# Tuning an antibody against a DivIVA domain-containing protein

The target was a DivIVA domain-containing protein from Gluconobacter, possibly just one domain of it. The site was mostly helical, with an adjoining loop, and mixed hydrophobic and polar side chains.

Target sequence: MSMRHISECLPALGGVPLRPGARTEGKRVADQHRRSSDTDFLAAAKTAMNTLSMGWKREGYSIAEVQTFMSEFIEGAASRRSELAQEKHASRVPAGV

Starting antibody Fv: VH: QVQLVQSGAEVKKPGSSVKVSCKASGGSSGVRVYGWVRQAPGQGLEWMGVIIPIFGYTDYPQRFQGRVTITADESTATAYMELRSLRSDDTAVYYCARIEVTKSLNAYLAYWGQGTLVTVSS VL: DIQMTQSPSSLSASVGDRVTITCRASDMIGSNLNWYQHKPGEAPKLLIYSASTLHTGVPSRFSGSGSGTDFTLTINNLQPEDFATYYCQQSARSPLSFGGGTKVEIK

Computed backbone of the complex, before any changes:
């Protein structure tokens, strides 16, 4: 079943939100690649996005919806990557400097 | 604000391909979206497809599926539209456009390139 | 795919007139309807987005209304520069689609 308009899908009664996880999927990729180089992390993010967006196209999401989901994925991946880098630096910073 | 500059006019023979470029300058934040529209002589505006360059997402109307390829190079802020197996009825002005998205999830063609005339004749 | 039907396909009007152009979608599109002005030799220009929101720099004599399937563009106090072809376009579903256009000509 293709989705015709996001408003037709947002009010699903008692159901799972229609696209709750674009930001969460971004964070998941960052977690899975926490020890990866920036190059490998970006390649993994691109691969994950290609898979997700094929599904979004198949489900009939509009241009505006796809653009919004991509923005959320990017924010999730970038914010989590930054958090993980912060945690790593904090554990390695010598006391007293 | 955003300016879109397209490549120059082209004259093509039937059966060949054309690739039109669209260079963007000026900024908006966020995930950028470009579309392509054409207008044949005496006809209305016709949607050809969209690209969201950061991940190479494209979507095309069924009538162009298999004949059109829209690509982009984020490092040069340039989108491309290639139309293959040209016919005389592909003679048209081809426009690129920058698409803006609202918080209420509408999309509109906010900024347009100057257009590129492609003439297909033997 | 959503088909957009504009009417009339053309109309003749005088400077100072009020003109009304209609656009009908083949299925519900909410307020995801935009209007463009197109003059020969120029790129199309956005007038109205989201059915009724005037784009920056567009004169207030232009207005849009409607939701669902039926939409209207109104031009009050028609000016010489308003003689052009007008297109509606839906963005509720991919692929995007345009109406067939309405040519507004001088009477």
């Amino acid at each position: 079943m293709s989705m015709r308009h996001i408003s037709e899908c947002l009010p699903a009664l008692g159901g799972v939100p229609l696209r709750p996880g674009a930001r969460t999927e971004g964070k998941r990729v960052a977690d899975q690649h926490r020890r990866s180089s920036d190059t490998d992390f970006l390649a993994a993010a691109k691969t994950a996005m290609n898979t997700l967006s094929m599904g979004w196209k198949r489900e009939g999401y509009s241009i505006a919806e796809v653009q919004t989901f991509m923005s959320e994925f990017i924010e999730g991946a970038a914010s989590r990557r930054s958090e993980l880098a912060q945690e790593k630096h904090a554990s390695r910073v010598p006391a007293g400097v | 604000q955003v300016q879109l500059v397209q490549s120059g006019a082209e004259v093509k023979k039937p059966g060949s391909s054309v690739k039109v470029s669209c260079k963007a300058s000026g900024g908006s934040s966020g995930v950028r979206v470009y579309g392509w529209v054409r207008q044949a002589p005496g006809q209305g505006l016709e949607w050809m497809g969209v690209i969201i360059p950061i991940f190479g997402y494209t979507d095309y109307p069924q009538r162009f599926q298999g004949r059109v390829t829209i690509t982009a190079d984020e490092s040069t802020a340039t989108a491309y539209m290639e139309l293959r197996s040209l016919r005389s009825d592909d003679t048209a002005v081809y426009y690129c456009a920058r698409i803006e998205v609202t918080k209420s999830l509408n999309a509109y063609l906010a900024y347009w390139g100057q257009g590129t005339l492609v003439t297909v004749s033997s | 795919d959503i088909q957009m039907t504009q009417s009339p396909s053309s109309l003749s009007a005088s400077v100072g007139d009020r003109v009304t152009i209609t656009c009908r979608a083949s299925d519900m599109i909410g307020s995801n309807l935009n209007w463009y002005q197109h003059k020969p030799g120029e790129a199309p220009k956005l007038l109205i987005y989201s059915a009724s929101t005037l784009h920056t720099g567009v004169p207030s004599r232009f207005s849009g209304s409607g939701s669902g399937t039926d939409f209207t563009l109104t031009i009050n106090n028609l000016q010489p520069e308003d003689f052009a072809t007008y297109y509606c376009q839906q963005s509720a579903r991919s692929p995007l689609s345009f109406g067939g256009g309405t040519k507004v000509e001088i009477k």

All structures and binding effects were predicted from computer models, not measured. Numbering runs sequentially along each chain, without an antibody numbering scheme. A script chose the mutations and applied them to the current lead, initially the starting design.

## Heavy-chain V33->S, Y57->T, T58->E; light-chain R93->W

Heavy-chain V33 touched target Q67, Y57 lay against target S53, K57, V66 and M70, and T58 made a backbone hydrogen bond to target K57. Light-chain R93 had no lasting contact.

Introducing these mutations sharply lowered predicted affinity. The mutant could not be placed reliably, perhaps because two contact side chains shrank at once.

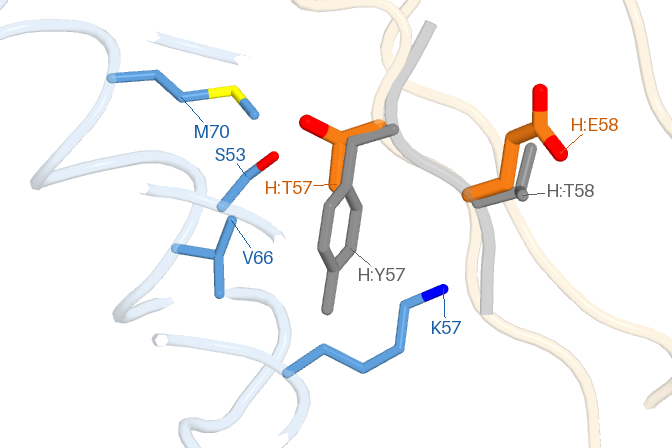
Heavy-chain Y57->T and T58->E overlaid on the earlier complex, with old side chains gray, new ones orange, and target S53, K57, V66 and M70 blue. Only one of the repeated predictions is pictured each time, with dashes for its possible hydrogen bonds; the text goes by what most predictions agree on, which may be fewer bonds.

## Heavy-chain V31->N, V33->I, Y57->I; light-chain N32->L

Heavy-chain V31 hydrogen-bonded through its backbone to target Q67 and touched Q67, M70 and S71. It changed alongside heavy-chain V33 and Y57 and the noncontacting light-chain N32.

In this mutant, predicted recognition was far poorer than in the current lead. No dependable binding mode emerged, leaving the cause open.

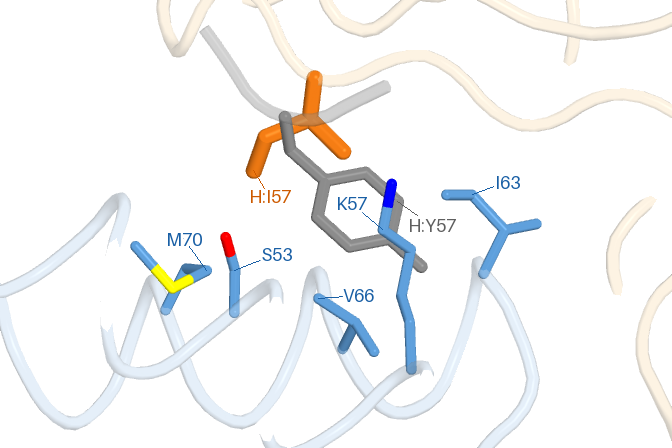
Heavy-chain Y57->I beside target S53, K57, V66 and M70.

## Heavy-chain Y57->E; light-chain D27->F, R93->L

Of these residues, only heavy-chain Y57 consistently touched the target.

The computed affinity of this set trailed the current lead's by a wide margin. The new contacts were uncertain, though a charge near hydrophobic target V66 and M70 may have been costly.

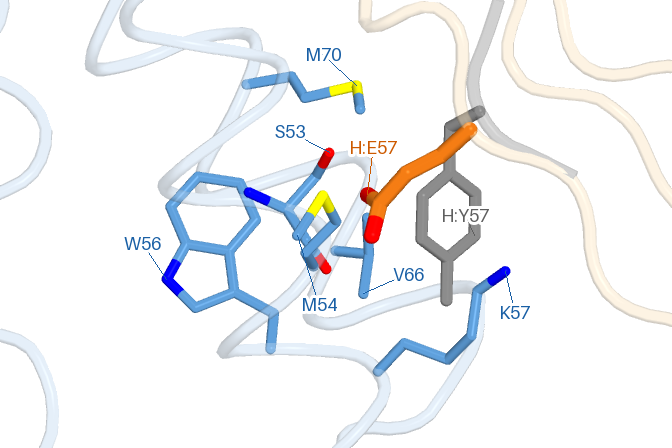
Heavy-chain Y57->E overlaid on the earlier complex near target S53, K57 and M70.

## Heavy-chain V101->L, L105->N; light-chain R93->K, L96->Y

Heavy-chain V101 touched target A64 and Q67, and heavy-chain L105 touched target A64 and T68. Light-chain L96 rested on target I63, while light-chain R93 had no partner.

In terms of predicted binding, this was a large step backward. No trustworthy structure resulted, but the bulkier leucine and tyrosine might have crowded the helix.

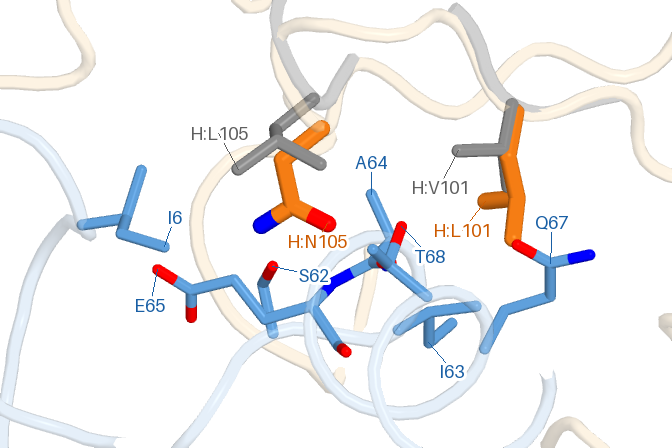
Heavy-chain L105->N and V101->L overlaid on the earlier complex near target A64, Q67 and T68.

## Heavy-chain I52->F; light-chain D27->T

Heavy-chain I52, in CDR-H2, sat against target V66, Q67 and M70. Light-chain D27 made no stable contact.

Given these mutations, the antibody was expected to bind better, and this mutant became the current lead. Heavy-chain F52 kept those partners and added target I63, which heavy-chain I99 and A107 now also reached. Light-chain S94 gained a hydrogen bond to the target Y61 backbone, although heavy-chain F55, D59 and L105 lost packing against target M70, K57 and T68, respectively. Since light-chain T27 stayed unengaged, the ring's broader hydrophobic coverage was a plausible but unproven explanation.

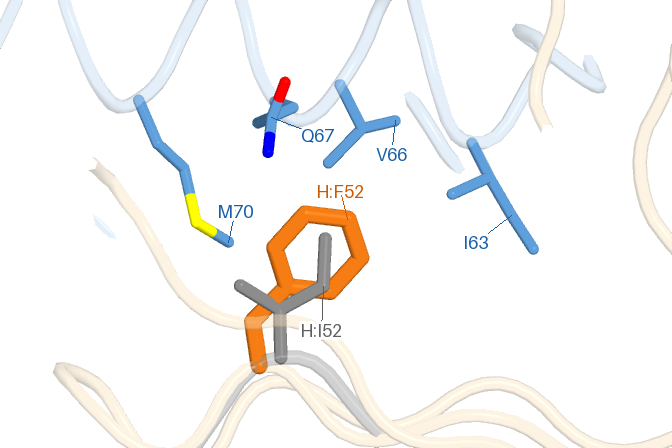
Heavy-chain I52->F beside target I63, V66, Q67 and M70.

## Heavy-chain F52->L, I54->T, F55->P; light-chain L96->A

Near heavy-chain F52, I54 grazed target M70 and I74, and heavy-chain F55 covered target K46, M49, F73 and I74. Light-chain L96 still met target I63.

After these mutations, the antibody was predicted to hold on far more loosely than the current lead. Heavy-chain L52 and light-chain A96 both missed target I63. Heavy-chain T54 only brushed target M70, P55 reached just target M49 and M70, and heavy-chain V31 lost its hydrogen bond and some packing. The smaller side chains probably left hydrophobic surface uncovered.

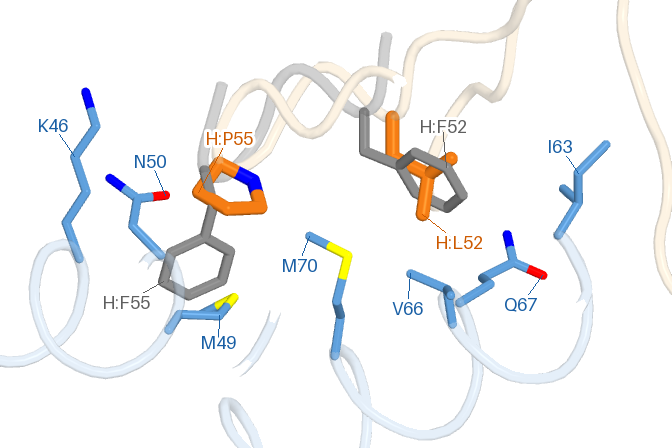
Heavy-chain F55->P and F52->L beside target M49, I63, V66 and M70.

## Heavy-chain F52->D, N106->S; light-chain S91->R, S94->P

Besides the central heavy-chain F52, this set replaced heavy-chain N106 and light-chain S91, which skimmed target A64 and S62, respectively. Light-chain S94 hydrogen-bonded to the backbone of target G60 and Y61.

Introducing the set greatly lowered predicted affinity, and no clear binding mode remained. Burying aspartate is expensive and proline lacks a backbone hydrogen-bond donor, so either could have contributed.

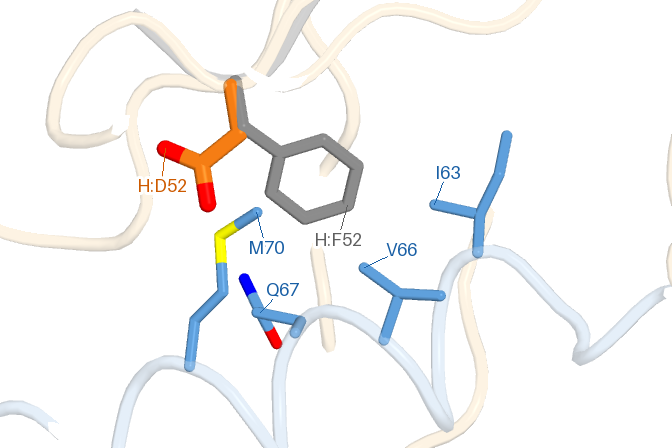
Heavy-chain F52->D overlaid on the earlier complex near target I63, V66, Q67 and M70.

## Heavy-chain V33->W, F52->V, L105->F; light-chain S94->N

Heavy-chain V33 touched target Q67, F52 spanned the patch beside it, and L105 met target A64. Light-chain S94 held the target loop.

In this mutant, modelled recognition was much poorer than in the current lead. Its placement was unreliable, but removing the central ring while adding bulk elsewhere may have spoiled the fit.

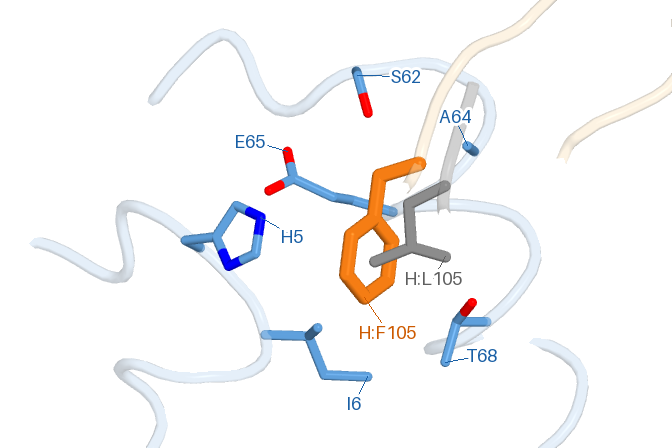
Heavy-chain L105->F overlaid on the earlier complex near target A64, E65 and T68.

## Heavy-chain F55->V, Y57->Q, L105->K, A107->I

Heavy-chain F55 and Y57 covered the surface around target M49 and S53, while heavy-chain L105 and A107 touched target A64 and I63, respectively.

The predicted affinity conferred by these mutations fell far short of the current lead's. New contacts could not be assigned, though losing both aromatic rings may have weakened packing.

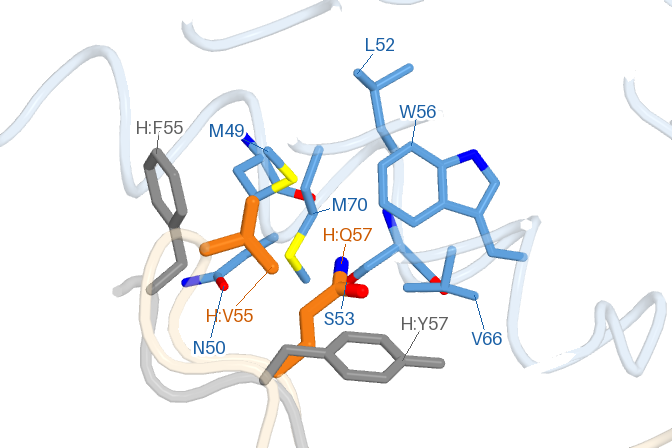
Heavy-chain F55->V and Y57->Q overlaid on the earlier complex near target M49, S53 and M70.

## Heavy-chain F55->Y, Y57->N, L105->Y

The same heavy-chain F55, Y57 and L105 contacts were involved here, with each side chain becoming more polar.

For computed binding, this was a major step backward from the current lead. The complex was too uncertain to interpret, although polar groups generally cost energy to bury without partners.

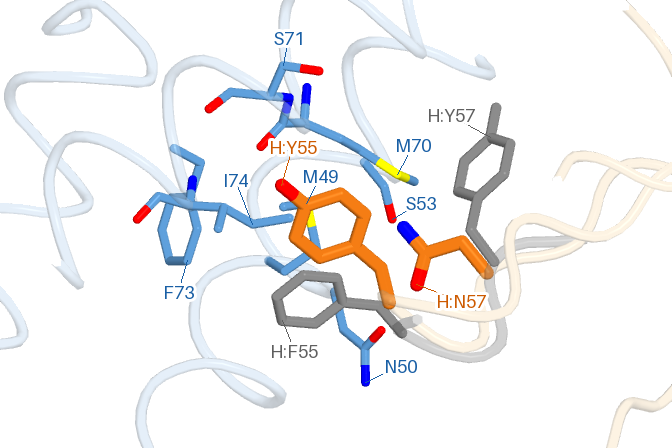
Heavy-chain F55->Y and Y57->N overlaid on the earlier complex near target M49, S53, F73 and I74.

## Heavy-chain V50->L, F55->W, D59->Y

Heavy-chain V50 touched target I63, F55 sat by target M49 and F73, and D59 grazed target K57.

With these substitutions, the antibody was expected to bind far worse. It found no convincing orientation, and since all three side chains grew, crowding was one possibility.

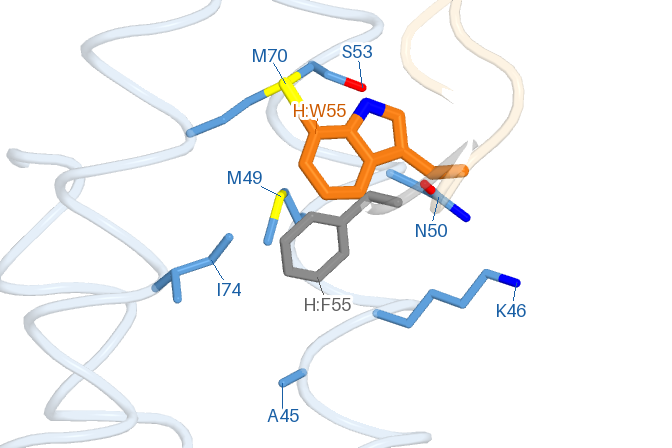
Heavy-chain F55->W beside target K46, M49, M70 and I74.

## Heavy-chain G56->E, Y57->V, K103->P; light-chain S94->N

Heavy-chain G56 and K103 had no regular partners, while Y57 touched target S53, K57, V66 and M70. Light-chain S94 bonded to target G60 and Y61.

After these mutations, the antibody was predicted to hold on more tightly, and this mutant became the current lead. Heavy-chain V57 retained target S53 and M70, E56 just reached target K46, and P103 stayed unengaged. Light-chain N94 kept the bond to target Y61. Attraction between glutamate and lysine may have helped, but the contacts did not clearly explain the gain.

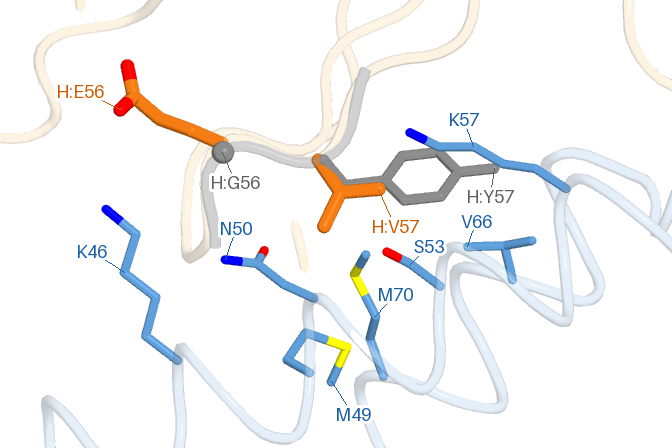
Heavy-chain Y57->V and G56->E beside target K46, S53 and M70.

## Heavy-chain I54->K; light-chain I29->V, S91->R, L96->W

Heavy-chain I54 leaned on target I74. On the light chain, I29 had no consistent contact, S91 brushed target S62, and L96 met target I63.

Introducing these mutations steeply lowered computed affinity. No credible arrangement emerged, but two new positive charges and a bulky tryptophan may have suited this snug, partly hydrophobic surface poorly.

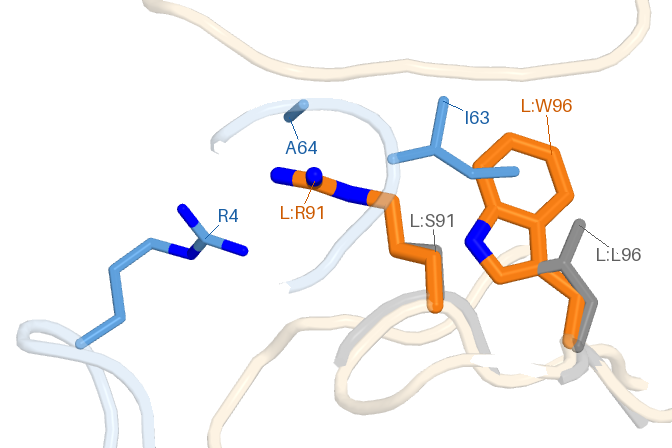
Light-chain S91->R and L96->W overlaid on the earlier complex near target R4, I63 and A64.

## Heavy-chain V31->F, N106->D; light-chain N94->D

Heavy-chain V31 held target Q67, M70 and S71, and heavy-chain N106 skimmed target A64. Light-chain N94 bonded to the target Y61 backbone.

In this mutant, predicted recognition was poorer than in the current lead. Heavy-chain F31 still touched target Q67 and M70 but lost S71 and the hydrogen bond, while heavy-chain V33 lost target Q67. Light-chain D94 merely grazed the loop, possibly because aspartate's side chain cannot donate a hydrogen bond as asparagine and serine can.

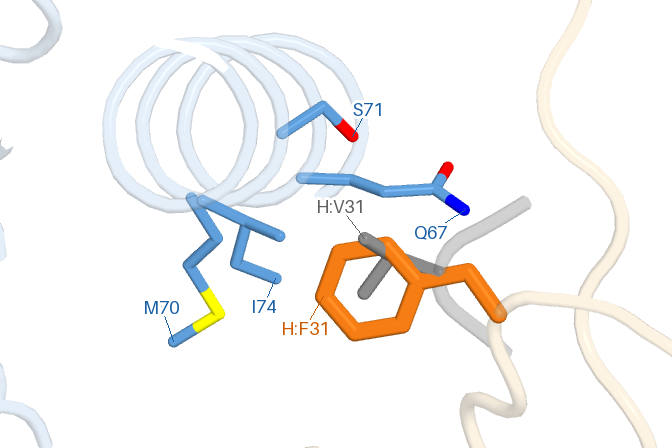
Heavy-chain V31->F beside target Q67, M70, S71 and I74.

## Heavy-chain F52->Y; light-chain M28->R, A92->G

Heavy-chain F52 covered target I63, V66, Q67 and M70. Light-chain M28 had no stable partner, and A92 lightly touched target S62.

The predicted affinity conferred by this set exceeded that of the current lead, which it replaced. The mutated positions kept the same contacts, but heavy-chain I54 gained target I6 and C9, and heavy-chain F55 gained target M1. A subtle shift may have brought CDR-H2 and the target's N-terminal segment together, though no single mutation could be credited.

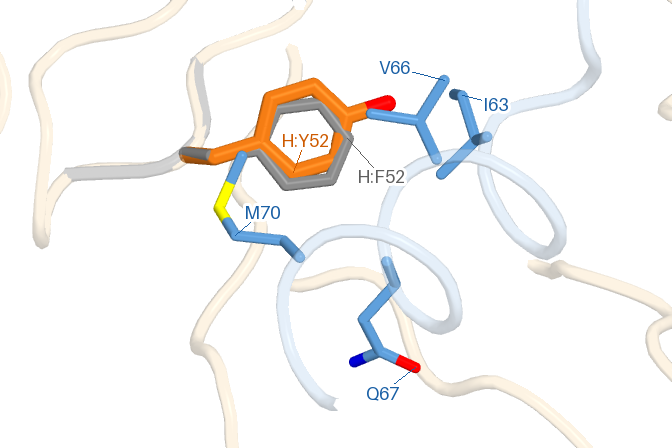
Heavy-chain F52->Y near target I63, V66, Q67 and M70, with the previous antibody overlaid on the new complex.

## Heavy-chain Y52->I, V57->Y; light-chain G92->A, N94->S

These mutations restored starting residues. Heavy-chain Y52 covered the central patch, and V57 touched target S53 and M70. Light-chain G92 grazed target S62, while N94 engaged target G60, Y61 and S62.

After these reversions, the antibody was predicted to hold on more loosely than the current lead. Heavy-chain Y57 regained target K57 and V66, and heavy-chain L105 regained target T68. However, heavy-chain I52 lost target I63 and V66, I54 lost target I6 and C9, and V31 lost target M70. Light-chain S94 kept only its bond to target Y61. These losses apparently outweighed the gains.

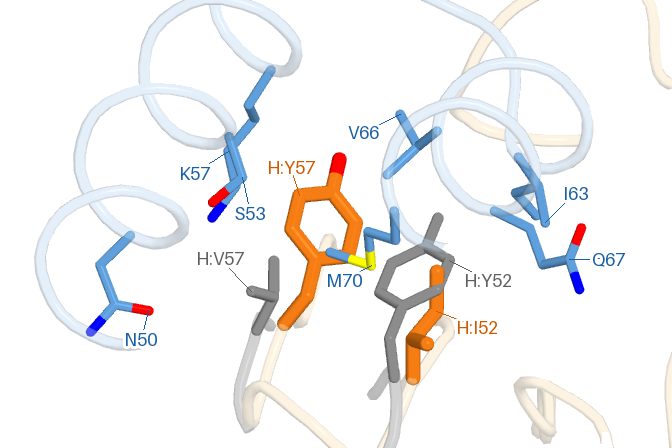
Heavy-chain V57->Y and Y52->I beside target S53, K57, I63, V66 and M70.

## The best design

The best design came from the mutant that introduced heavy-chain Y52, and it was predicted to bind far better than the start. Overall, it carried heavy-chain I52->Y, G56->E, Y57->V and K103->P, plus light-chain D27->T, M28->R, A92->G and S94->N.

Final sequence: VH: QVQLVQSGAEVKKPGSSVKVSCKASGGSSGVRVYGWVRQAPGQGLEWMGVIYPIFEVTDYPQRFQGRVTITADESTATAYMELRSLRSDDTAVYYCARIEVTPSLNAYLAYWGQGTLVTVSS VL: DIQMTQSPSSLSASVGDRVTITCRASTRIGSNLNWYQHKPGEAPKLLIYSASTLHTGVPSRFSGSGSGTDFTLTINNLQPEDFATYYCQQSGRNPLSFGGGTKVEIK

Its confidently modelled interface included a salt bridge from heavy-chain E56 to target K46. The framework also took part, with heavy-chain W47 touching target I63 and heavy-chain E74 hydrogen-bonding to target H5.

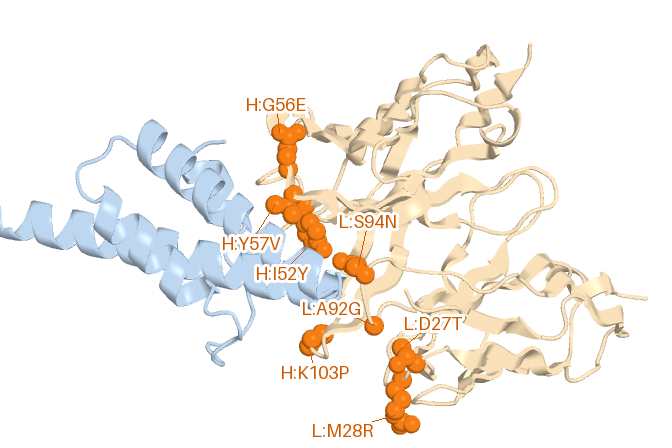
The final complex, with the target pale blue, the antibody pale orange, and side chains that differ from the start as orange spheres.

## What this target wants

Because mutations came in groups, the preferences at single positions are inferences. The predictions favored hydrophobic coverage of target I63, V66 and M70, centered on an aromatic ring at heavy-chain 52 and supported by heavy-chain V50 and light-chain L96. Every lead kept heavy-chain I54 and F55 near target I74. Heavy-chain 57 accepted valine as well as tyrosine, and glutamate at heavy-chain 56 complemented target K46.

The favored designs also kept polar anchors: heavy-chain V31 bonding through its backbone to target Q67, and a hydrogen-bond donor such as asparagine at light-chain 94 facing the target loop.

The predictions disfavored combinations that removed the ring at heavy-chain 52, replaced heavy-chain F55 or light-chain L96, or put charges at heavy-chain 52, 54 or 57. They favored a closely fitted hydrophobic center, with polar groups placed where the target offered a partner.